# Working Around W75: Substitutions in a Minibinder Interface

W75 is the residue to find first on this target. Its broad aromatic side chain lies on a helix where a binder can cover it, with M72 and M78 nearby. Around it stand the positive charges of K71, K76, R79 and R82. Two loop stretches, N14 to F17 and N110 to L114, complete the site.

The target is a ParB/Sulfiredoxin domain-containing protein from unclassified Ackermannviridae. The binder is a 72-residue minibinder that meets it with its first helix, a loop and its third helix. Structures and binding outcomes alike are computed estimates, which only experiments could confirm.

Target sequence: MNIAFFGDILTVINNLFVPVGSLGVSRRAMPQIDDNRHEKFLRALDEREIEYERKDILVQKLRLTQNEVNKMKVWKLMRVLRNKKGLPPVFVSSDNYILDGSHRLVAKLNTNKLGKMKTIQIDMKALDILKLIRDNQIEFGVKYRTYSGEDV

Starting binder sequence: MTKAELDAEQDKVIEQGKKLSADLVAEGLAPEGQFPENYDYQFEKMSPELQKQYLDFKAAVEEFDEKLDAYD

Predicted structure:
């Protein structure tokens, strides 16, 4: 995947407050790492000797990768944060792009923009890890949205 | 209520929140770019007009949450 952007100021994604910029990857091109697939995903990284680290990263340093989010999902996550429940960590690249957890990031930005997000940071740049996952979908246990062919 | 109607109601509350956020920023009570639902600790510093706007917004959020729960 060869996506080039003019820095982080190109995209405002929805009606909620969001960070400036994204890689512009369509939602269909993003891997879905369901909660029950996290162990398989991490095992695939381990087998390739790809390092990862659990760390808290300032939400303002994290970047969106996909160019769209669902406003209703973000709203529901904001309610979870309002009630002070923890959210699962997000998967991020070494260059701080979200690989999974875009809605959690947007929700956190809108509720506490100066806060930190729990992450699993993978020691690969976003475009490299996205290609690796795409080429090895079964081993990583990920899904992609199927084309749903839509009328307007 | 349809999904489209619910989405439109959410947009109304979001727009109300954006206006409230701008007014809180103008009074020096909040940072830019944050949804304005957690400013109870600033309430006594708000002008009377801003206090009403803040309470109206929190009520609108609660009302929307009821609609969302009923939809789900």
């Amino acid at each position: 995947m060869n996506i080039a952007f003019f820095g982080d100021i190109l995209t405002v994604i929805n009606n909620l407050f969001v960070p400036v910029g994204s890689l512009g990857v369509s939602r269909r091109a993003m891997p879905q790492i369901d909660d029950n697939r996290h162990e398989k995903f991490l095992r695939a990284l381990d087998e390739r000797e790809i390092e990862y680290e659990r760390k808290d990263i300032l939400v303002q340093k994290l970047r969106l990768t996909q160019n769209e989010v669902n406003k209703m999902k973000v709203w529901k996550l904001m309610r979870v944060l309002r009630n002070k429940k923890g959210l699962p960590p997000v998967f991020v690249s070494s260059d701080n792009y979200i690989l999974d957890g875009s809605h959690r990031l947007v929700a956190k930005l809108n509720t506490n923009k100066l806060g930190k997000m729990k992450t699993i940071q993978i020691d690969m740049k976003a475009l490299d890890i996205l290609k690796l996952i795409r080429d090895n979908q079964i081993e990583f246990g990920v899904k992609y949205r199927t084309y749903s062919g839509e009328d307007v | 209520m349809t999904k489209a109607e619910l989405d439109a109601e959410q947009d109304k509350v979001i727009e109300q929140g954006k206006k409230l956020s701008a007014d809180l920023v103008a009074e020096g009570l909040a940072p830019e770019g944050q949804f304005p639902e957690n400013y109870d600790y600033q309430f006594e510093k708000m002008s009377p007009e801003l206090q009403k706007q803040y309470l109206d917004f929190k009520a609108a959020v609660e009302e929307f949450d009821e609609k969302l729960d009923a939809y789900d």

Each step tries one or two substitutions on the best design so far, called the parent. A variant predicted to improve on the parent replaces it; otherwise the parent stays.

## Step 1: E37L

Binder E37 sits in the loop, where it packs on the target's R82 and forms a salt bridge with it. E37L replaces that negative charge with a nonpolar side chain of similar size.

The E37L variant is predicted to be no different from the parent in binding, and the parent stays. L37 still packs on R82, though the salt bridge is gone. The retained packing may make up for the lost charge pair.

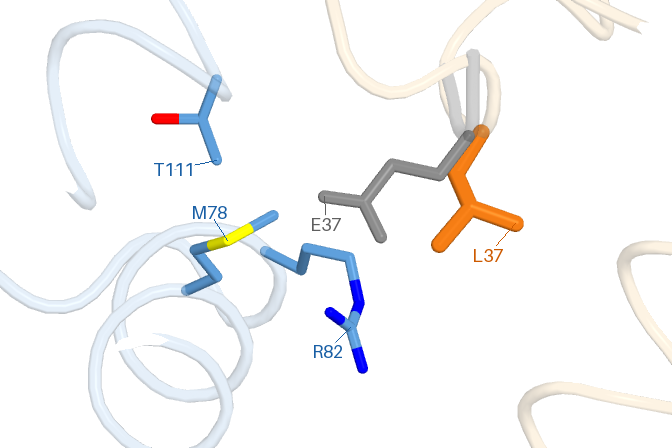
Close-up of E37L beside target residues M78, R82 and T111, with the old side chain gray, the new one orange and the target's residues blue. Only one of the repeated predictions is pictured each time, with dashes for its possible hydrogen bonds; the text goes by what most predictions agree on, which may be fewer bonds.

## Step 2: Q10T and D69T

Binder Q10, on the first helix, packs on the target's K71, M72 and W75, and its side chain hydrogen-bonds to the backbone of K71. Binder D69, on the third helix, forms a salt bridge with the target's R79. Both become threonine, which is shorter and uncharged.

The binder with Q10T and D69T is expected to bind far less avidly than the parent, which is kept. T10 no longer reaches W75. T69 keeps a hydrogen bond to R79 but no salt bridge, and neighboring binder D65 loses its own salt bridge with R79. Leaving R79 without a negative partner may be costly, but the pair was tried together, so neither substitution can be blamed alone.

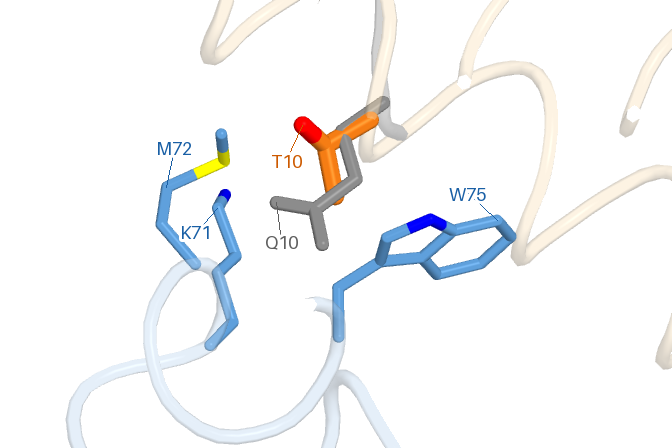
Close-up of Q10T beside target residues K71, M72 and W75.

## Step 3: F35Q and F64S

Two binder phenylalanines change here. F35, in the loop, packs on the target's W75, M78 and N110, and pairs with N110 backbone to backbone. F64, on the third helix, packs on the target's M72 and W75. F35Q and F64S make both positions polar.

Given F35Q and F64S, predicted binding drops sharply, and the parent stays. The model cannot place this variant reliably, so there are no new contacts to read. Losing two large nonpolar side chains at once is a plausible cause, though their shares cannot be separated.

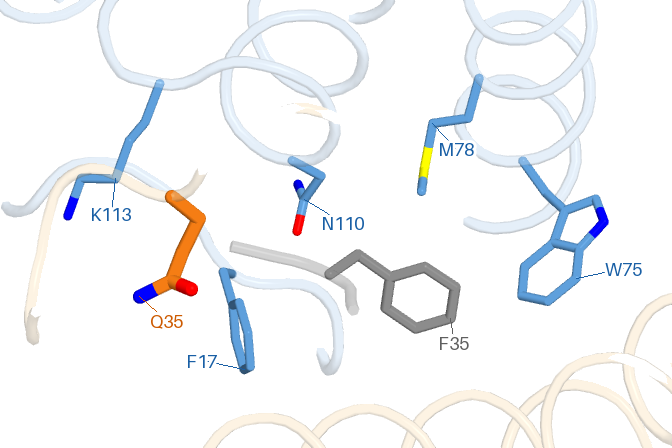
Close-up of F35Q, laid onto the earlier design's pose, beside target residues F17, W75, M78, N110 and K113.

## Step 4: D65N

Binder D65, on the third helix, hydrogen-bonds to the target's W75, packs on R79, and forms salt bridges with R79 and R82. D65N removes the charge while barely changing the size.

Modelled binding by the D65N variant resembles that of the parent, which remains in place. N65 keeps the hydrogen bond to W75 and the packing on R79, but both salt bridges disappear. Its similar size and polarity may be enough here.

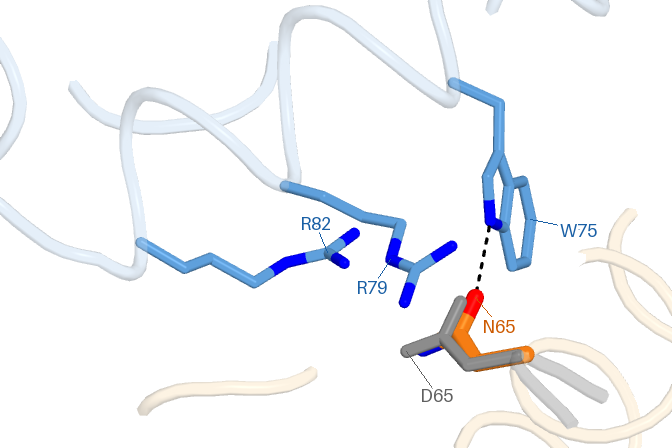
Close-up of D65N beside target residues W75, R79 and R82.

## Step 5: Q10E

Binder Q10 returns, still packing on the target's K71, M72 and W75 and hydrogen-bonding to the backbone of K71. Q10E keeps the length and adds a negative charge.

The annotation for Q10E reads: by prediction, probably a neutral change. The parent stays. E10 loses the hydrogen bond but packs on the same three residues, and binder K18 now also touches the target's L16. Keeping a long side chain, and with it the packing, may be what matters.

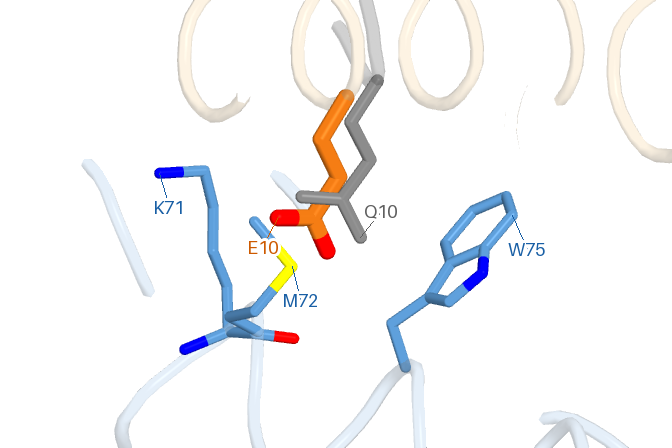
Close-up of Q10E beside target residues K71, M72 and W75.

## Step 6: F64V

Binder F64 packs on the target's M72 and W75. F64V is still nonpolar, but smaller and no longer aromatic.

The F64V variant is predicted to be a weaker binder than the parent, so it is set aside. V64 touches W75 but not M72. Binder I14 and L68 both gain packing on W75, which apparently does not compensate. Valine is probably too small to cover both target residues.

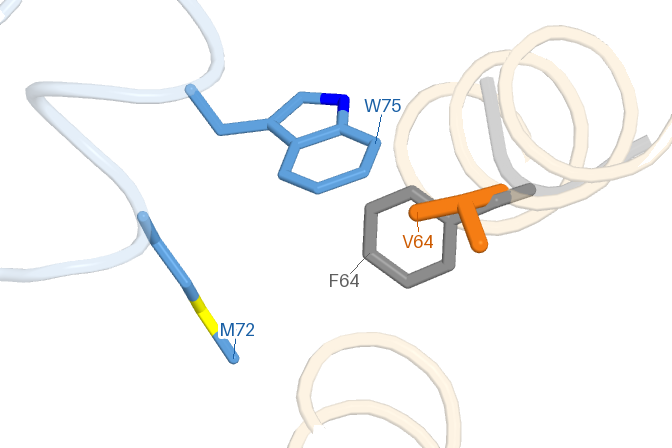
Close-up of F64V beside target residues M72 and W75.

## Step 7: Q10K and F35M

Binder Q10 makes the K71, M72 and W75 contacts already described, and binder F35 packs on the target's W75, M78 and N110. Q10K introduces a positive charge; F35M trades an aromatic ring for a flexible nonpolar chain.

The binder with Q10K and F35M should, by prediction, bind as avidly as the parent, which is retained. K10 keeps its packing despite sitting near the like charge of K71. M35 gives up W75 but gains L16 and F17, and keeps its backbone pairing with N110. Elsewhere, binder I14 gains W75 and binder Q34 gains contacts with T111 and N112. The new packing may offset the unfavorable charge, but the pair hides any separate effects.

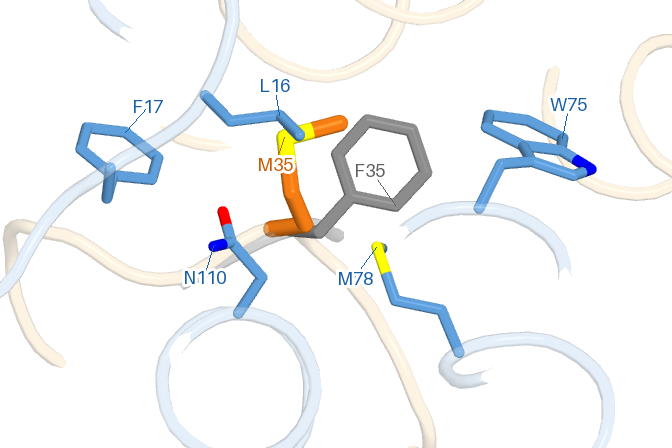
Close-up of F35M beside target residues L16, F17, W75, M78 and N110.

## Step 8: I14L

Binder I14, on the first helix, packs on the target's N15 and L16. I14L keeps the size and nonpolar character and changes only the branching.

Given I14L, predicted binding rises, and this variant becomes the new parent. L14 packs on N15, K71 and W75, leaving L16. Binder Q34 gains a side-chain hydrogen bond to the backbone of T111, while binder F35 loses its contact with W75. Leucine's different shape may simply suit the nonpolar surface of W75 better.

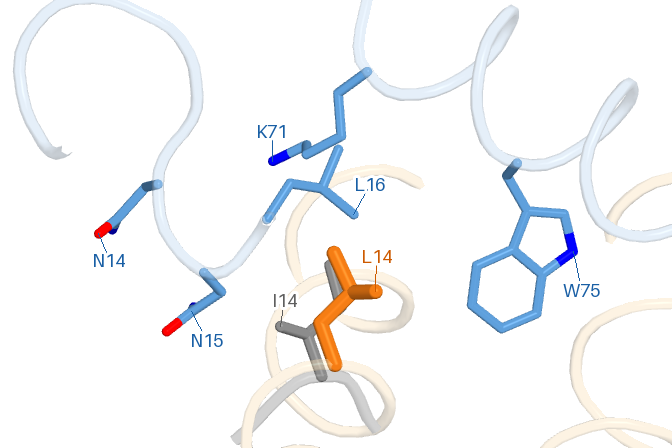
Close-up of I14L beside target residues N14, N15, L16, K71 and W75.

## Step 9: K18S and D65V

In the new parent, binder K18 packs on the target's N15 and F17. Binder D65 still hydrogen-bonds to W75, packs on R79, and bridges R79 and R82. K18S shortens one side chain; D65V makes the other nonpolar.

Modelled binding by the K18S and D65V variant trails that of the parent by a wide margin, and the parent stays. No reliable placement comes out of the model, so the contacts explain nothing directly. Valine cannot form the polar contacts that D65 makes, which may contribute, but K18S could matter as well.

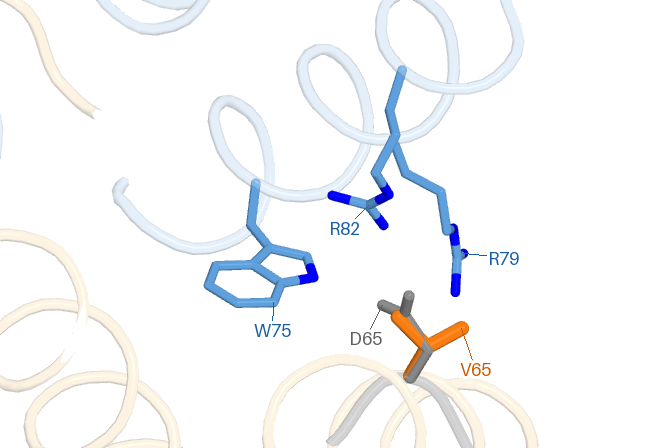
Close-up of D65V, laid onto the earlier design's pose, beside target residues W75, R79 and R82.

## Step 10: E37D and F64R

Binder E37 now packs on the target's R82 and T111 and keeps its salt bridge with R82. Binder F64 packs on M72 and W75. E37D shortens an acidic side chain; F64R puts a positive charge in place of an aromatic ring.

The annotation for E37D and F64R: probably a worse binder, by prediction. The parent is kept. D37 touches only R82, without the salt bridge, and R64 touches only W75. The whole binder shifts, gaining some backbone pairing in the loop but losing the salt bridge between binder D7 and the target's K71. A positive charge at 64 probably fits poorly beside so many target lysines and arginines, though E37D may share the cost.

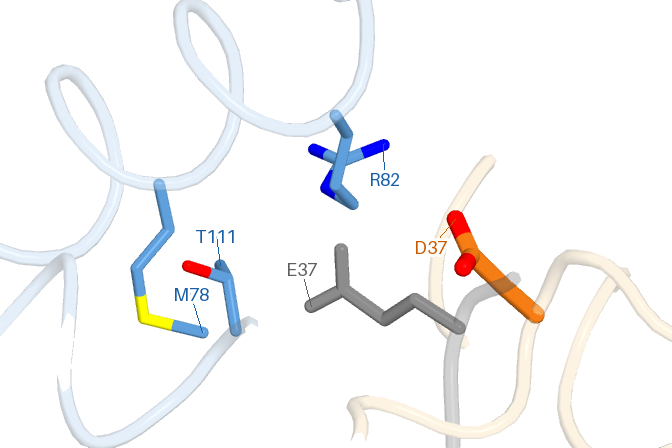
Close-up of E37D beside target residues M78, R82 and T111.

## Step 11: F35Y

Binder F35 now packs on the target's F17, M78 and N110, with its backbone paired to N110. F35Y keeps the ring and adds a hydroxyl group.

The F35Y variant is predicted to be a weaker binder than the parent, which stays. Y35 holds every old contact and adds a side-chain hydrogen bond to the backbone of N15, while binder Q34 loses its hydrogen bond to the backbone of T111. The added polar group may suit this position poorly, even with a partner.

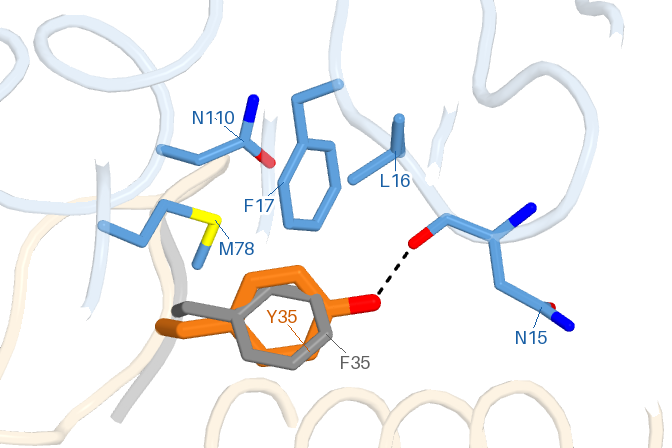
Close-up of F35Y beside target residues N15, L16, F17, M78 and N110.

## Step 12: E32A and F35L

Binder E32, in the loop, hydrogen-bonds to the target's K113 through its own backbone. Binder F35 packs on F17, M78 and N110. E32A removes a charged side chain, and F35L swaps the ring for a smaller nonpolar group.

The binder with E32A and F35L is expected to bind more avidly than the parent, and it takes over as the new parent. A32 keeps the backbone hydrogen bond, which does not depend on the side chain. L35 lets go of F17 but holds M78, N110 and the backbone pairing. Binder E15 now packs on N15, and binder Q34 trades T111 for N110 in its packing. These modest changes do not clearly explain the gain, and the two substitutions are not separated.

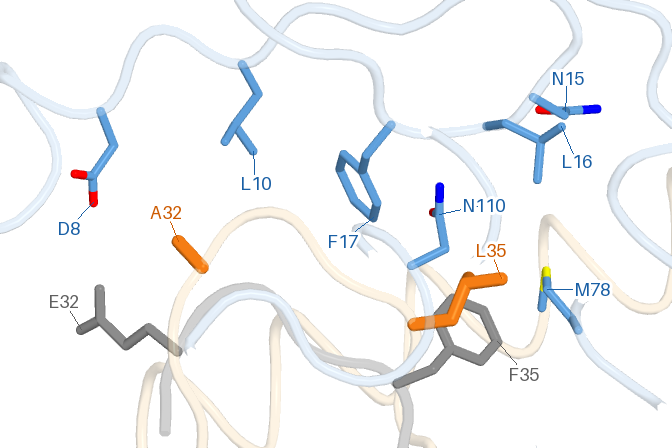
Close-up of F35L and E32A beside target residues including L10, L16, F17, M78 and N110.

## Step 13: K18F and N38H

Binder K18 now hydrogen-bonds to the target's N15 and packs on N15 and F17. The side chain of binder N38, in the loop, hydrogen-bonds to the backbone of T111. K18F brings in a large aromatic group, and N38H a bulkier polar one.

Given K18F and N38H, predicted binding drops steeply, and the parent holds. F18 does find nonpolar company in V12, I13, L16 and F17, and H38 packs on R82 and T111. But the binder shifts: D11 loses its hydrogen bond to N15, and L14 loses N15 and L16. Fitting in larger side chains may have disturbed the better contacts, with either substitution possibly responsible.

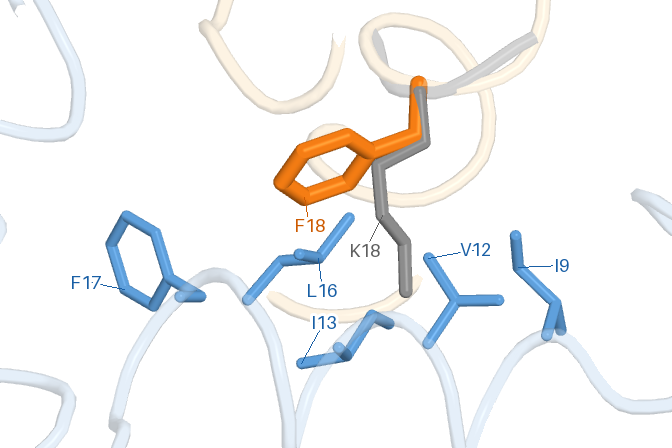
Close-up of K18F, with the old binder laid onto the new pose, beside target residues V12, I13, L16 and F17.

## Step 14: L68F

Binder L68, on the third helix, packs on the target's M72 and K76. L68F is a larger, aromatic replacement.

Modelled binding by the L68F variant falls far short of the parent's, so the parent stays. F68 touches the same two residues. The losses are in its neighbors: binder V13 leaves W75, E15 leaves N15, and F64 leaves M72. The extra bulk probably crowds a spot that leucine already fills.

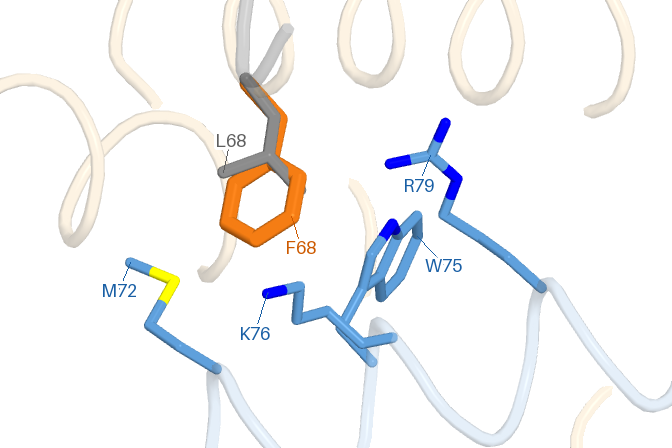
Close-up of L68F beside target residues M72, W75, K76 and R79.

## Step 15: L6K and L35G

Binder L6, on the first helix, packs on the target's M72. Binder L35 packs on M78 and N110 and pairs with N110 through its backbone. L6K adds a positive charge, and L35G removes the side chain altogether.

The annotation for L6K and L35G: probably a much worse binder, by prediction. The parent remains. K6 has only slight contact with M72, and G35 only slight contact with F17, L109 and N110. Binder D7 loses its salt bridge with K71, and D11 its hydrogen bond to N15. Giving up nonpolar surface at both positions is a likely reason, with the shares unknown.

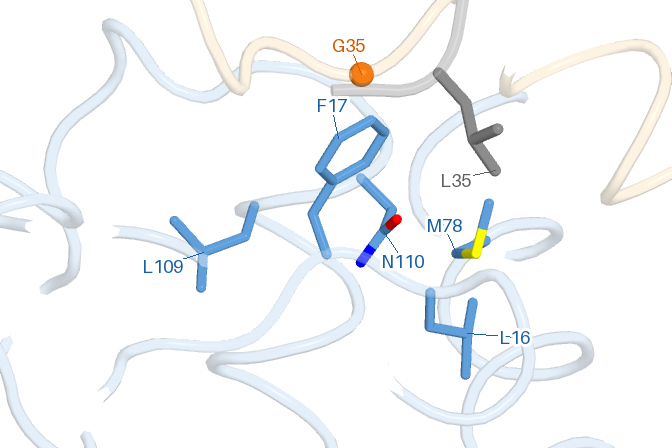
Close-up of L35G beside target residues L16, F17, M78, L109 and N110.

## Step 16: L14H

Binder L14 now packs on the target's N15, L16 and W75. L14H replaces it with a polar ring.

The L14H variant is predicted to be a far weaker binder than the parent, which therefore stands. H14 gains a side-chain hydrogen bond to the backbone of N15 and keeps N15 and L16, but loses W75. Binder Q10 also leaves M72, and K18 loses its hydrogen bond to N15. A polar side chain is probably a poor match for the nonpolar face of W75.

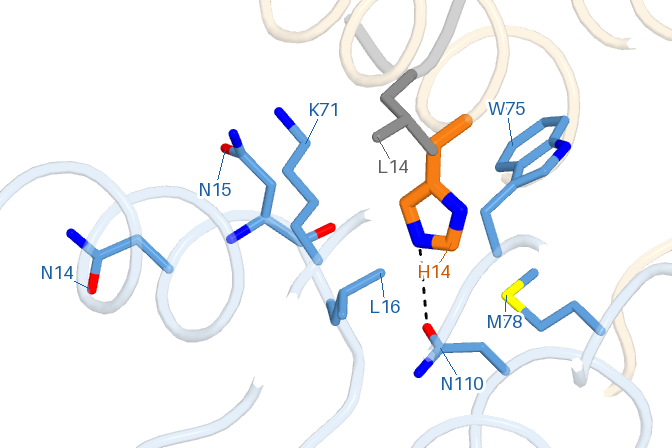
Close-up of L14H beside target residues N15, L16, K71, W75 and N110.

## The best design

The best design overall is the parent from step 12. It carries I14L, E32A and F35L, and is predicted to bind better than the starting design.

Final binder sequence: MTKAELDAEQDKVLEQGKKLSADLVAEGLAPAGQLPENYDYQFEKMSPELQKQYLDFKAAVEEFDEKLDAYD

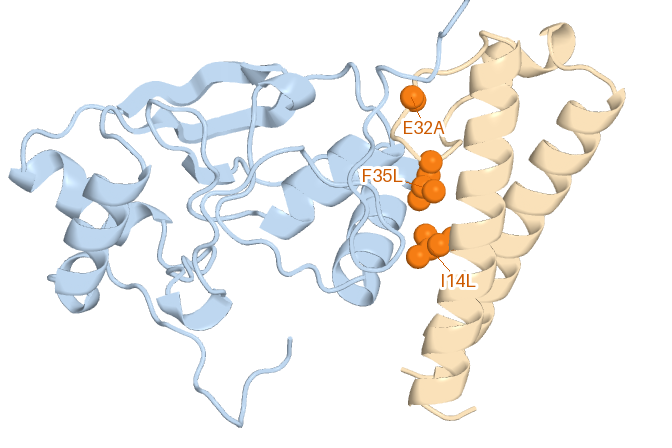
The whole final complex, with the target pale blue, the binder pale orange, and the side chains that differ from the start as orange spheres.

## What this target wants from a binder

The predictions favor a nonpolar cover over the target's W75 and M72. Binder position 14 wants leucine: it is predicted to beat isoleucine, and histidine costs a great deal. Position 64 wants phenylalanine, since valine alone does worse, and serine and arginine also fail in pairs. Position 68 favors leucine over the bulkier phenylalanine. Leucine at position 6 looks useful, but its replacement was tested only alongside another.

Position 35, facing M78 and N110, favors a nonpolar side chain of moderate size. Leucine and methionine do well in pairs, tyrosine alone does worse, and glutamine and glycine appear only in pairs that fail badly. At position 32, alanine is compatible with the best prediction, and the backbone contact with K113 survives it.

Around the positive charges, the lessons are softer. Position 10 accepts glutamine, glutamate and probably lysine, all long enough to keep packing on W75; threonine is doubtful. Position 65 tolerates the loss of its charge when asparagine keeps the polar contacts, while valine is suspect. Acidic D69 may help by keeping a negative partner near R79. Position 37 accepts leucine, so its salt bridge with R82 seems dispensable. D7 and D11, which pair with K71, were never substituted, so their worth is untested.

What to avoid, then, is polarity against W75, extra bulk where leucine already fits, and changes that shift the whole binder. A new contact is not enough by itself: several variants gain one and are still predicted to bind worse.